# Side-chain swaps in a minibinder against a barnacle lectin

The surface covered by this helical, 80-residue minibinder centres on a helix of the BRA-3-like lectin of *Pollicipes pollicipes*, where methionine and aromatic side chains form a hydrophobic patch bordered by loops.

Target sequence: MIRLLILGAVLAAPSASVQTCPGTGGWLALPNKVDLSDIACYWVSDYASSWDAASHACKQMSTANHPVELASIHSMWENAFVFDNVTNKHTAWLGLNKREQDDWHWEDKTREDFQFWLAEFPVDNDMECATFTDQLNSRCGEWVNADCATNLYFVCKTPAAA

Starting binder sequence: MEKTAEEYEEEMVELRDKFDEIELKITENNKTLTEEEKQELFDQGKQTLKEVLIAEIKRVKLVNGPGDESINNLEKRVYQ

Predicted complex (target, then binder):
């Protein structure tokens, strides 16, 4: 008796498979796959800050379902979306830095599996934070290292919640 | 003739495959491509991404209606 309705109820249950971004504040979703199984959410500041203040601001936006960090970039697809559609082709802080280590790494601790440095960058100096270049002739969203104390707009990223 | 949500999904898959092919051309030929050839491939990739985003906007409006905040935010960015 109990099992006679299980098949229909399971199959008829509405799919809540849509992953969503945080509900306020102008978050943008990247449709990485059509089935929506791998979505990230991005937010760009409307004010400038140092890299450290930007990182803190992103982390302060975190909720139980949405850990928020300065954005990491892992493909040309993601880089093009963030640069063109999130920052509107403007310079902004990314989570790439070497402030407390001798190697470049993402603040969100994801793998360093994609690199898009502008030619001749990073310069081997004490500029330990990375941003999209502001060079007028480069419109592909290449990265440069910069002084972490510089006030720039910044991009936060979080995974979409199921 | 209006596309269905499924037809937009199929379009997005094809466009994403096209984008992936463009990315592969850039990465496999980075030592032999001229700067002009690289820029053309990047422009094709950006146009392909824009087409995916437009298809997604139309798909989500068919499925969820016009009130989805994230898709409305995306639409403002894509059509600006």
């Amino acid at each position: 008796m109990i099992r006679l309705l299980i098949l229909g109820a399971v199959l008829a249950a509405p799919s809540a498979s849509v992953q969503t971004c945080p509900g306020t504040g102008g978050w943008l979703a990247l449709p990485n796959k059509v089935d929506l199984s791998d979505i990230a959410c991005y937010w760009v500041s409307d004010y400038a800050s140092s890299w450290d203040a930007a990182s803190h601001a992103c982390k302060q936006m975190s909720t139980a379902n949405h850990p928020v960090e300065l954005a990491s970039i892992h493909s040309m697809w993601e880089n093009a979306f963030v640069f063109d559609n999130v920052t509107n082709k403007h310079t902004a802080w990314l989570g790439l830095n070497k402030r407390e280590q001798d190697d470049w790494h993402w603040e969100d601790k994801t793998r360093e599996d994609f690199q898009f440095w502008l030619a001749e960058f990073p310069v081997d100096n004490d500029m330990e934070c990375a941003t999209f270049t502001d060079q007028l002739n480069s419109r592909c969203g290449e990265w440069v290292n910069a002084d972490c104390a510089t006030n720039l707009y910044f991009v936060c990223k979080t995974p979409a919640a199921a | 003739m209006e596309k269905t949500a499924e037809e937009y999904e199929e379009e997005m898959v094809e466009l994403r495959d096209k984008f992936d092919e463009i990315e592969l051309k850039i990465t496999e030929n980075n030592k032999t491509l001229t700067e002009e050839e690289k820029q053309e491939l990047f422009d094709q990739g950006k146009q392909t991404l824009k087409e995916v985003l437009i298809a997604e906007i139309k798909r989500v409006k068919l499925v969820n209606g016009p009130g989805d905040e994230s898709i409305n935010n995306l639409e403002k960015r894509v059509y600006q």

At the outset, the binder's first two helices cover target Met76, Trp77, Ala80 and Phe81, while its third reaches Phe81 and Leu28. None of these binders has been made or assayed, so all structures and binding effects are predictions. Each mutant is compared with the parent sequence, the best design up to that point.

## Glutamate 9 to asparagine, leucine 49 to tryptophan

Binder Glu9 grazes target Val34, while Leu49 nestles among target Trp77, Ala80 and Phe81. The prediction for these swaps is that binding is sharply down. No reliable pose emerges, so crowding by the bulky tryptophan is only a plausible explanation.

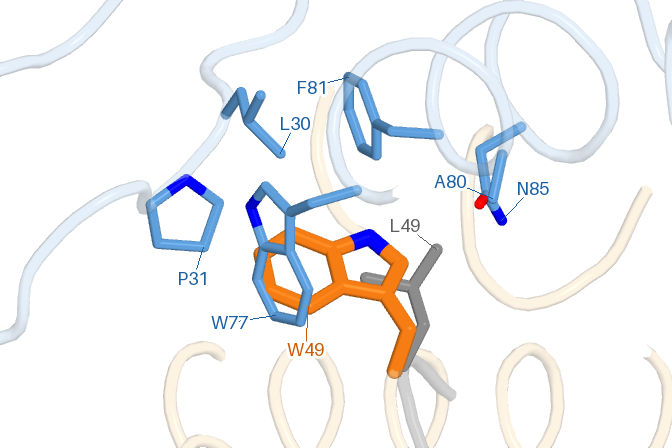
Leucine 49 to tryptophan, overlaid on the parent pose near target Trp77, Ala80 and Phe81, with the old side chain gray, the new orange and target residues blue. These views use one predicted model apiece and draw its polar contacts as dashes; a bond that most other predictions lack is treated as absent in the text.

## Phenylalanine 19 to aspartate, asparagine 73 to glutamine

Binder Phe19 covers target Met76 and Trp77, and Asn73 brushes target residues 26–28. The predicted effect on affinity is detrimental. In a different pose, Asp19 forms a salt bridge with target Lys33 and Gln73 has no lasting partner. The charge pair probably cannot replace the lost hydrophobic cover.

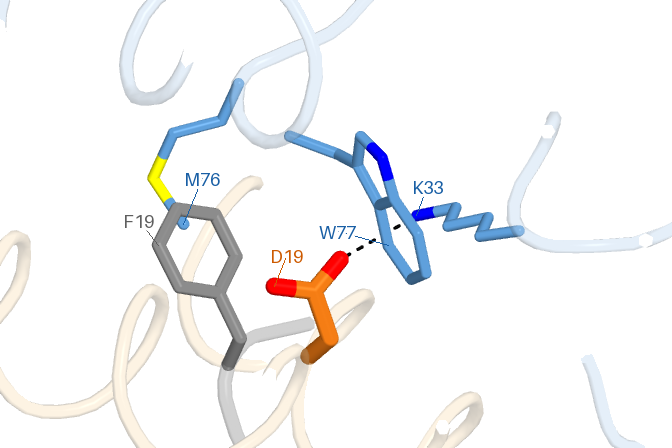
Phenylalanine 19 to aspartate, with target Lys33, Met76 and Trp77.

## Phenylalanine 42 to leucine, arginine 59 to lysine

Binder Phe42 lies against target Met76, Phe116 and Cys140, whereas Arg59 makes no stable contact. With these swaps, modelled affinity falls. The binder sits differently, Leu42 retains only target Met76 and Cys140, and Lys59 stays free. Losing the aromatic contact may matter, but neither swap is tested alone.

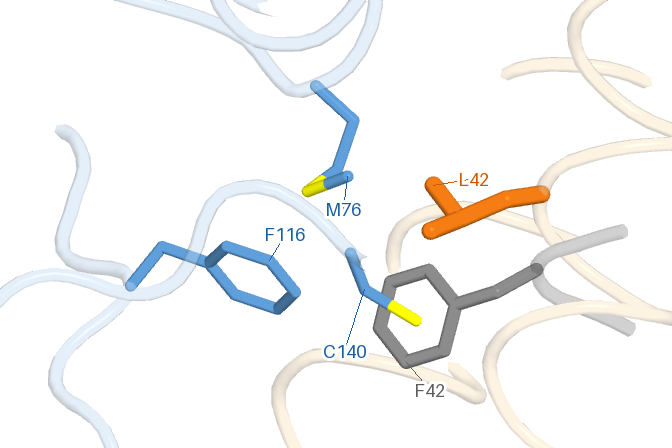
Phenylalanine 42 to leucine, with target Met76, Phe116 and Cys140.

## Phenylalanine 42 to tyrosine, leucine 53 to tyrosine

Binder Phe42 is replaced again, alongside Leu53, which touches target Pro31 and Phe81. Here predicted binding is down. Tyr42 keeps its neighbours and hydrogen-bonds to the target backbone at Ala80 and Cys140, while Tyr53 trades target Phe81 for Leu36 and Trp77. The larger side chains may force the altered pose, outweighing the new bonds.

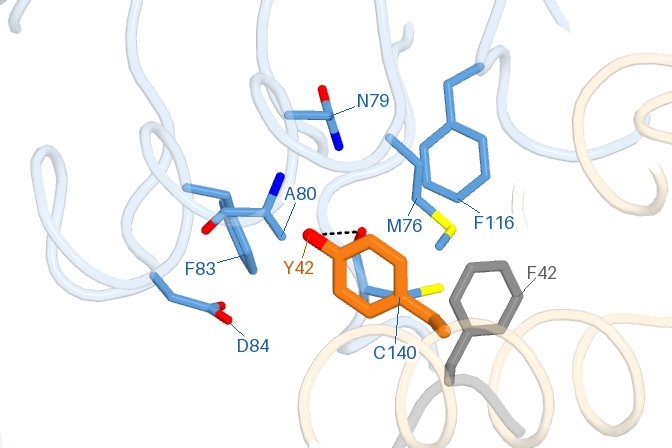
Phenylalanine 42 to tyrosine, with target Met76, Ala80, Phe116 and Cys140.

## Arginine 16 to serine, phenylalanine 19 to isoleucine

Binder Arg16 hydrogen-bonds to the backbone of target Asn32 and shares target Trp77 with Phe19, which also covers target Met76. The expected effect on affinity is unfavorable. Both replacements touch only Trp77, the pose shifts, and binder Ile26 leaves target Met76. The shorter side chains seem to anchor the first helix less well.

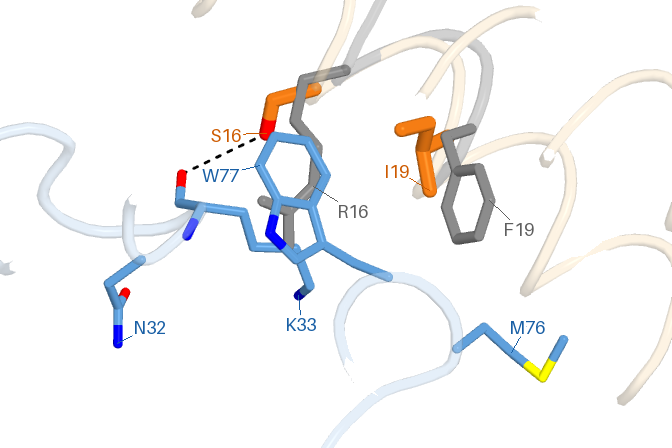
Arginine 16 to serine and phenylalanine 19 to isoleucine, with target Asn32, Lys33, Met76 and Trp77.

## Valine 63 to isoleucine, glutamate 69 to alanine

Binder Val63 has no steady partner, and Glu69 skims target residues 23–25. Through these swaps, predicted affinity rises greatly, and this mutant becomes the parent sequence. Ile63 reaches target Ser17 and Val18, and Ala69 rests on target Gly23. Binder Asn64 and Ser70 gain hydrogen bonds to the target backbone at Val18 and Cys21, although binder Glu23 loses one to target Met76. An extra carbon at 63 and a small, uncharged residue at 69 may together let the binder settle against this loop.

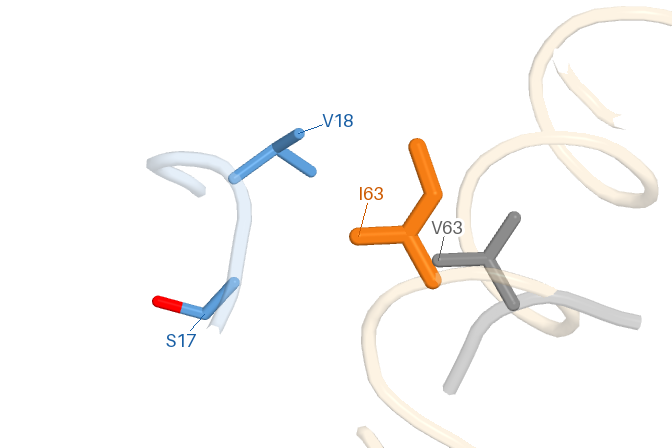
Valine 63 to isoleucine, with target Ser17 and Val18.

## Leucine 49 to phenylalanine, isoleucine 63 to glutamine

Binder Leu49 occupies the central patch, and Ile63 meets target Ser17 and Val18. Computed binding is steeply down. In a changed pose, Phe49 keeps target Trp77 but exchanges Ala80 and Phe81 for Pro31, Lys33 and Leu36, while polar Gln63 disengages. Both aromatic swaps at 49 thus accompany large predicted losses, suggesting limited room, though Gln63 may share the blame here.

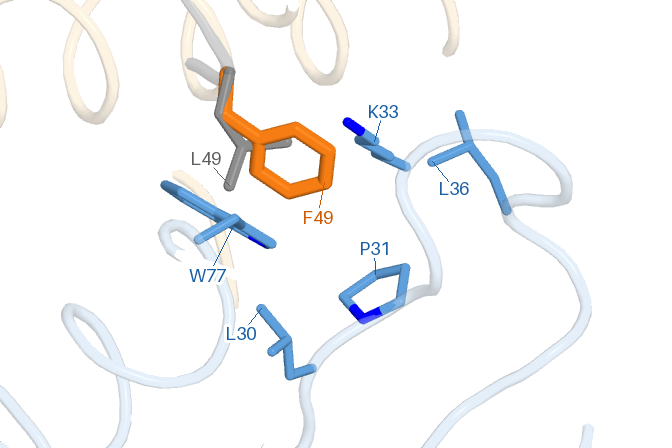
Leucine 49 to phenylalanine, with the parent overlaid on the new pose near target Pro31, Lys33, Leu36 and Trp77.

## Phenylalanine 42 to valine, glutamate 56 to phenylalanine

Binder Phe42 still touches target Met76, Phe116 and Cys140, and Glu56 leans on target Pro31. The predicted effect on affinity is beneficial, and both swaps enter the parent sequence. Val42 keeps only target Cys140, but Phe56 spreads across target Ala29, Pro31 and Ile39. Binder Glu23 regains its hydrogen bond, and binder Lys38 pairs with target Glu142. A ring plausibly suits the nonpolar surface at 56 better than a carboxylate, although its contribution cannot be separated from the valine's.

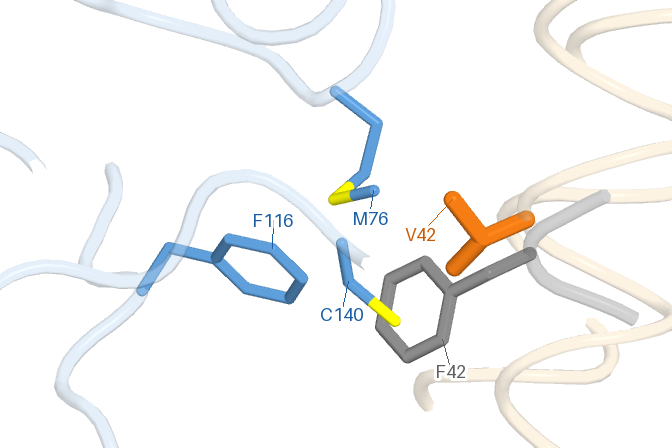
Phenylalanine 42 to valine, with target Met76, Phe116 and Cys140.

## Glutamate 23 to valine, valine 60 to leucine

Binder Glu23 pairs with target Lys33 and hydrogen-bonds to the Met76 backbone, while binder Val60 contacts target Val18. The forecast is that binding is far down. Val23 touches target Met76 but can make neither polar bond, and Leu60 only grazes target Val18 and Leu36. The pose shifts and binder Arg16 loses its bonds to the target backbone, suggesting that these polar links support one another.

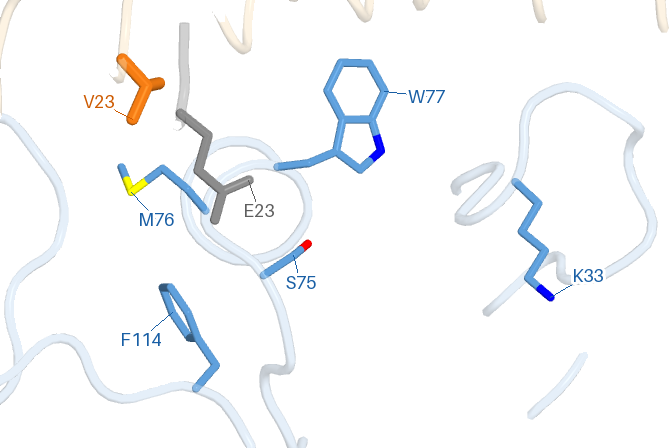
Glutamate 23 to valine, with target Lys33, Met76 and Trp77.

## Glutamate 21 to valine, lysine 38 to leucine

Binder Glu21 lacks a regular contact, while Lys38 engages target Phe116 and Glu142. Little effect on affinity is expected, and the parent sequence stays. Val21 remains free and Leu38 meets target Cys140. The lost salt bridge may be offset because binder Glu35 no longer sits near the like charge of target Glu142.

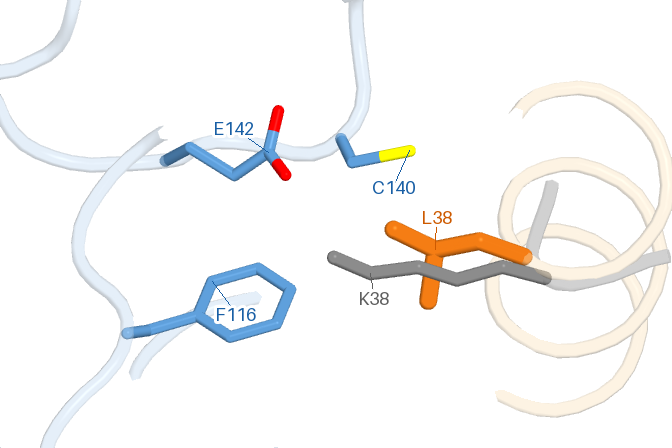
Lysine 38 to leucine, with target Phe116, Cys140 and Glu142.

## Aspartate 20 to valine, asparagine 64 to glutamine

Binder Asp20 pairs with target Lys33, and Asn64 touches target Ser17 and bonds to the Val18 backbone. With these swaps, modelled affinity holds about steady, and neither is kept. Val20 lies against target Lys33, suggesting that this salt bridge is dispensable, while Gln64 preserves the hydrogen bond.

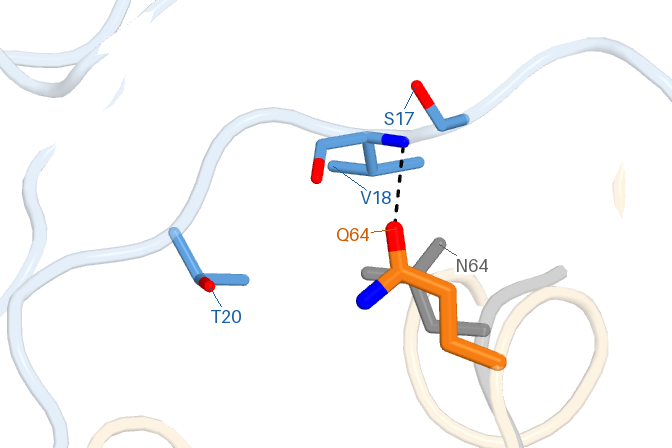
Asparagine 64 to glutamine, with target Ser17, Val18 and Thr20.

## Glutamine 39 to tyrosine, leucine 53 to isoleucine

Binder Gln39 rests on target Arg139, and Leu53 on target Phe81. Predicted binding is essentially flat, leaving the parent sequence unchanged. Tyr39 moves to target Cys140, and Ile53 keeps target Phe81, probably because it matches leucine in size and hydrophobicity.

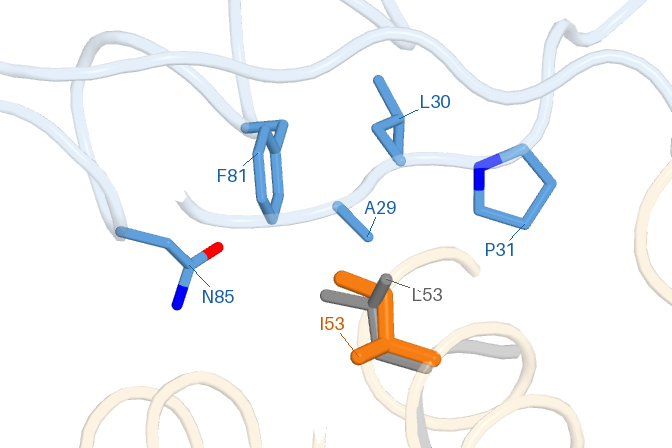
Leucine 53 to isoleucine, with target Pro31 and Phe81.

## Lysine 25 to glutamate, asparagine 64 to leucine

Binder Lys25 has no consistent partner, whereas Asn64 bonds to the backbone of target Val18. The computed effect on affinity is severely detrimental. No dependable pose is available to explain it. Leucine cannot make the hydrogen bond that glutamine preserves, a likely cause, but the charge reversal could also contribute.

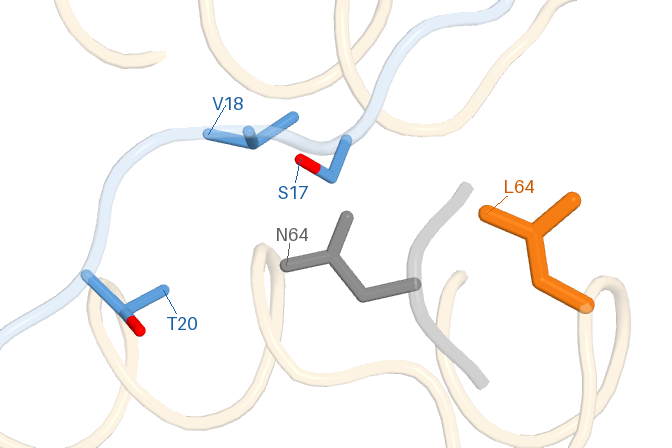
Asparagine 64 to leucine, overlaid on the parent pose near target Ser17, Val18 and Thr20.

## Arginine 59 to leucine, serine 70 to glutamine

Binder Arg59 brushes target Val18, and Ser70 bonds to the backbone of target Cys21. After these swaps, predicted affinity scarcely moves, and neither is retained. Leu59 is unengaged, and Gln70 touches target Cys21 without the hydrogen bond, which therefore seems optional.

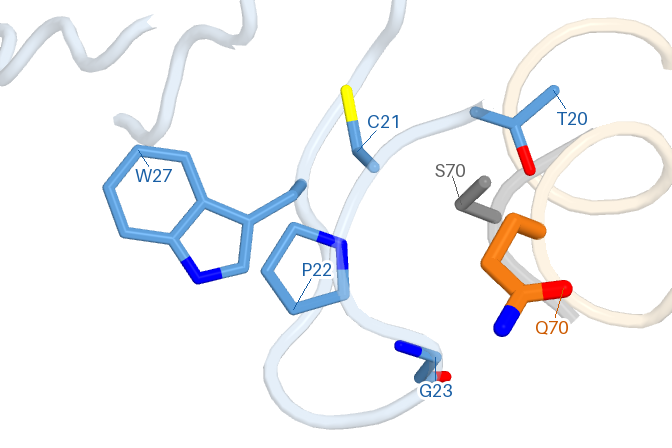
Serine 70 to glutamine, with target Thr20, Cys21 and Trp27.

## Methionine 12 to tyrosine, isoleucine 63 to leucine

Binder Met12 covers target Pro31 and Leu36, and Ile63 spans target Ser17 and Val18. The prediction is that binding is down. Tyr12 adds target Trp77 and a bond to the Asn32 backbone, but Leu63 loses target Ser17, and binder Arg16 loses target Val34 and Leu36. Tyrosine may crowd the arginine, or leucine may fit the loop less well.

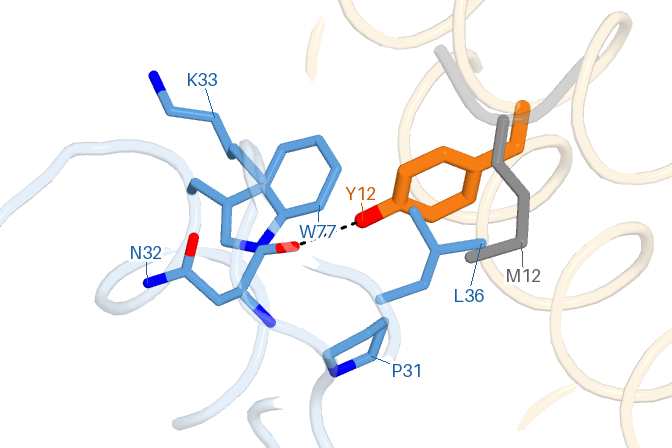
Methionine 12 to tyrosine, with target Pro31, Asn32, Leu36 and Trp77.

## The resulting design and the target's preferences

The best design combines phenylalanine 42 to valine, glutamate 56 to phenylalanine, valine 63 to isoleucine and glutamate 69 to alanine. It is predicted to bind far better than the starting binder.

Final sequence: MEKTAEEYEEEMVELRDKFDEIELKITENNKTLTEEEKQELVDQGKQTLKEVLIAFIKRVKLINGPGDASINNLEKRVYQ

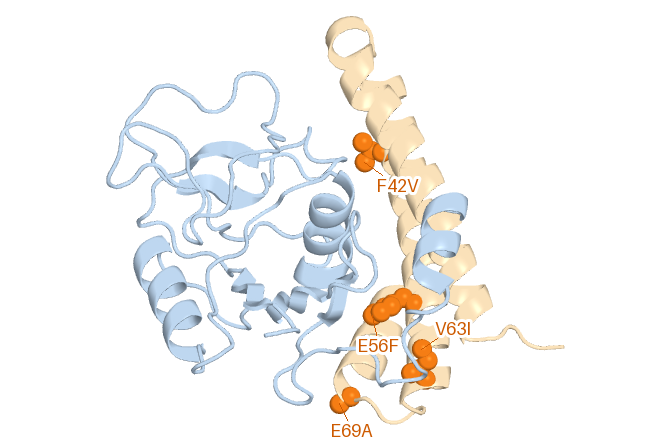
The final complex, with the target pale blue, the binder pale orange and side chains that differ from the start as orange spheres.

Because the swaps come in pairs, preferences at single positions remain inferences. The predictions favor a hydrophobic centre, with binder Phe19, Leu49 and a leucine or isoleucine at 53 covering the target helix, and Phe56, in combination with Val42, extending that cover. Along the target loop from Ser17 to Gly23, they favor isoleucine at binder position 63, an amide at 64 and a small residue at 69. Binder Arg16 and Glu23 supply polar links to the target backbone, whereas positions 20, 38, 39 and 70 appear more tolerant. The predictions argue against aromatic rings at 49, smaller residues at 16 and 19, glutamine or leucine at 63, and nonpolar side chains at 23 and 64.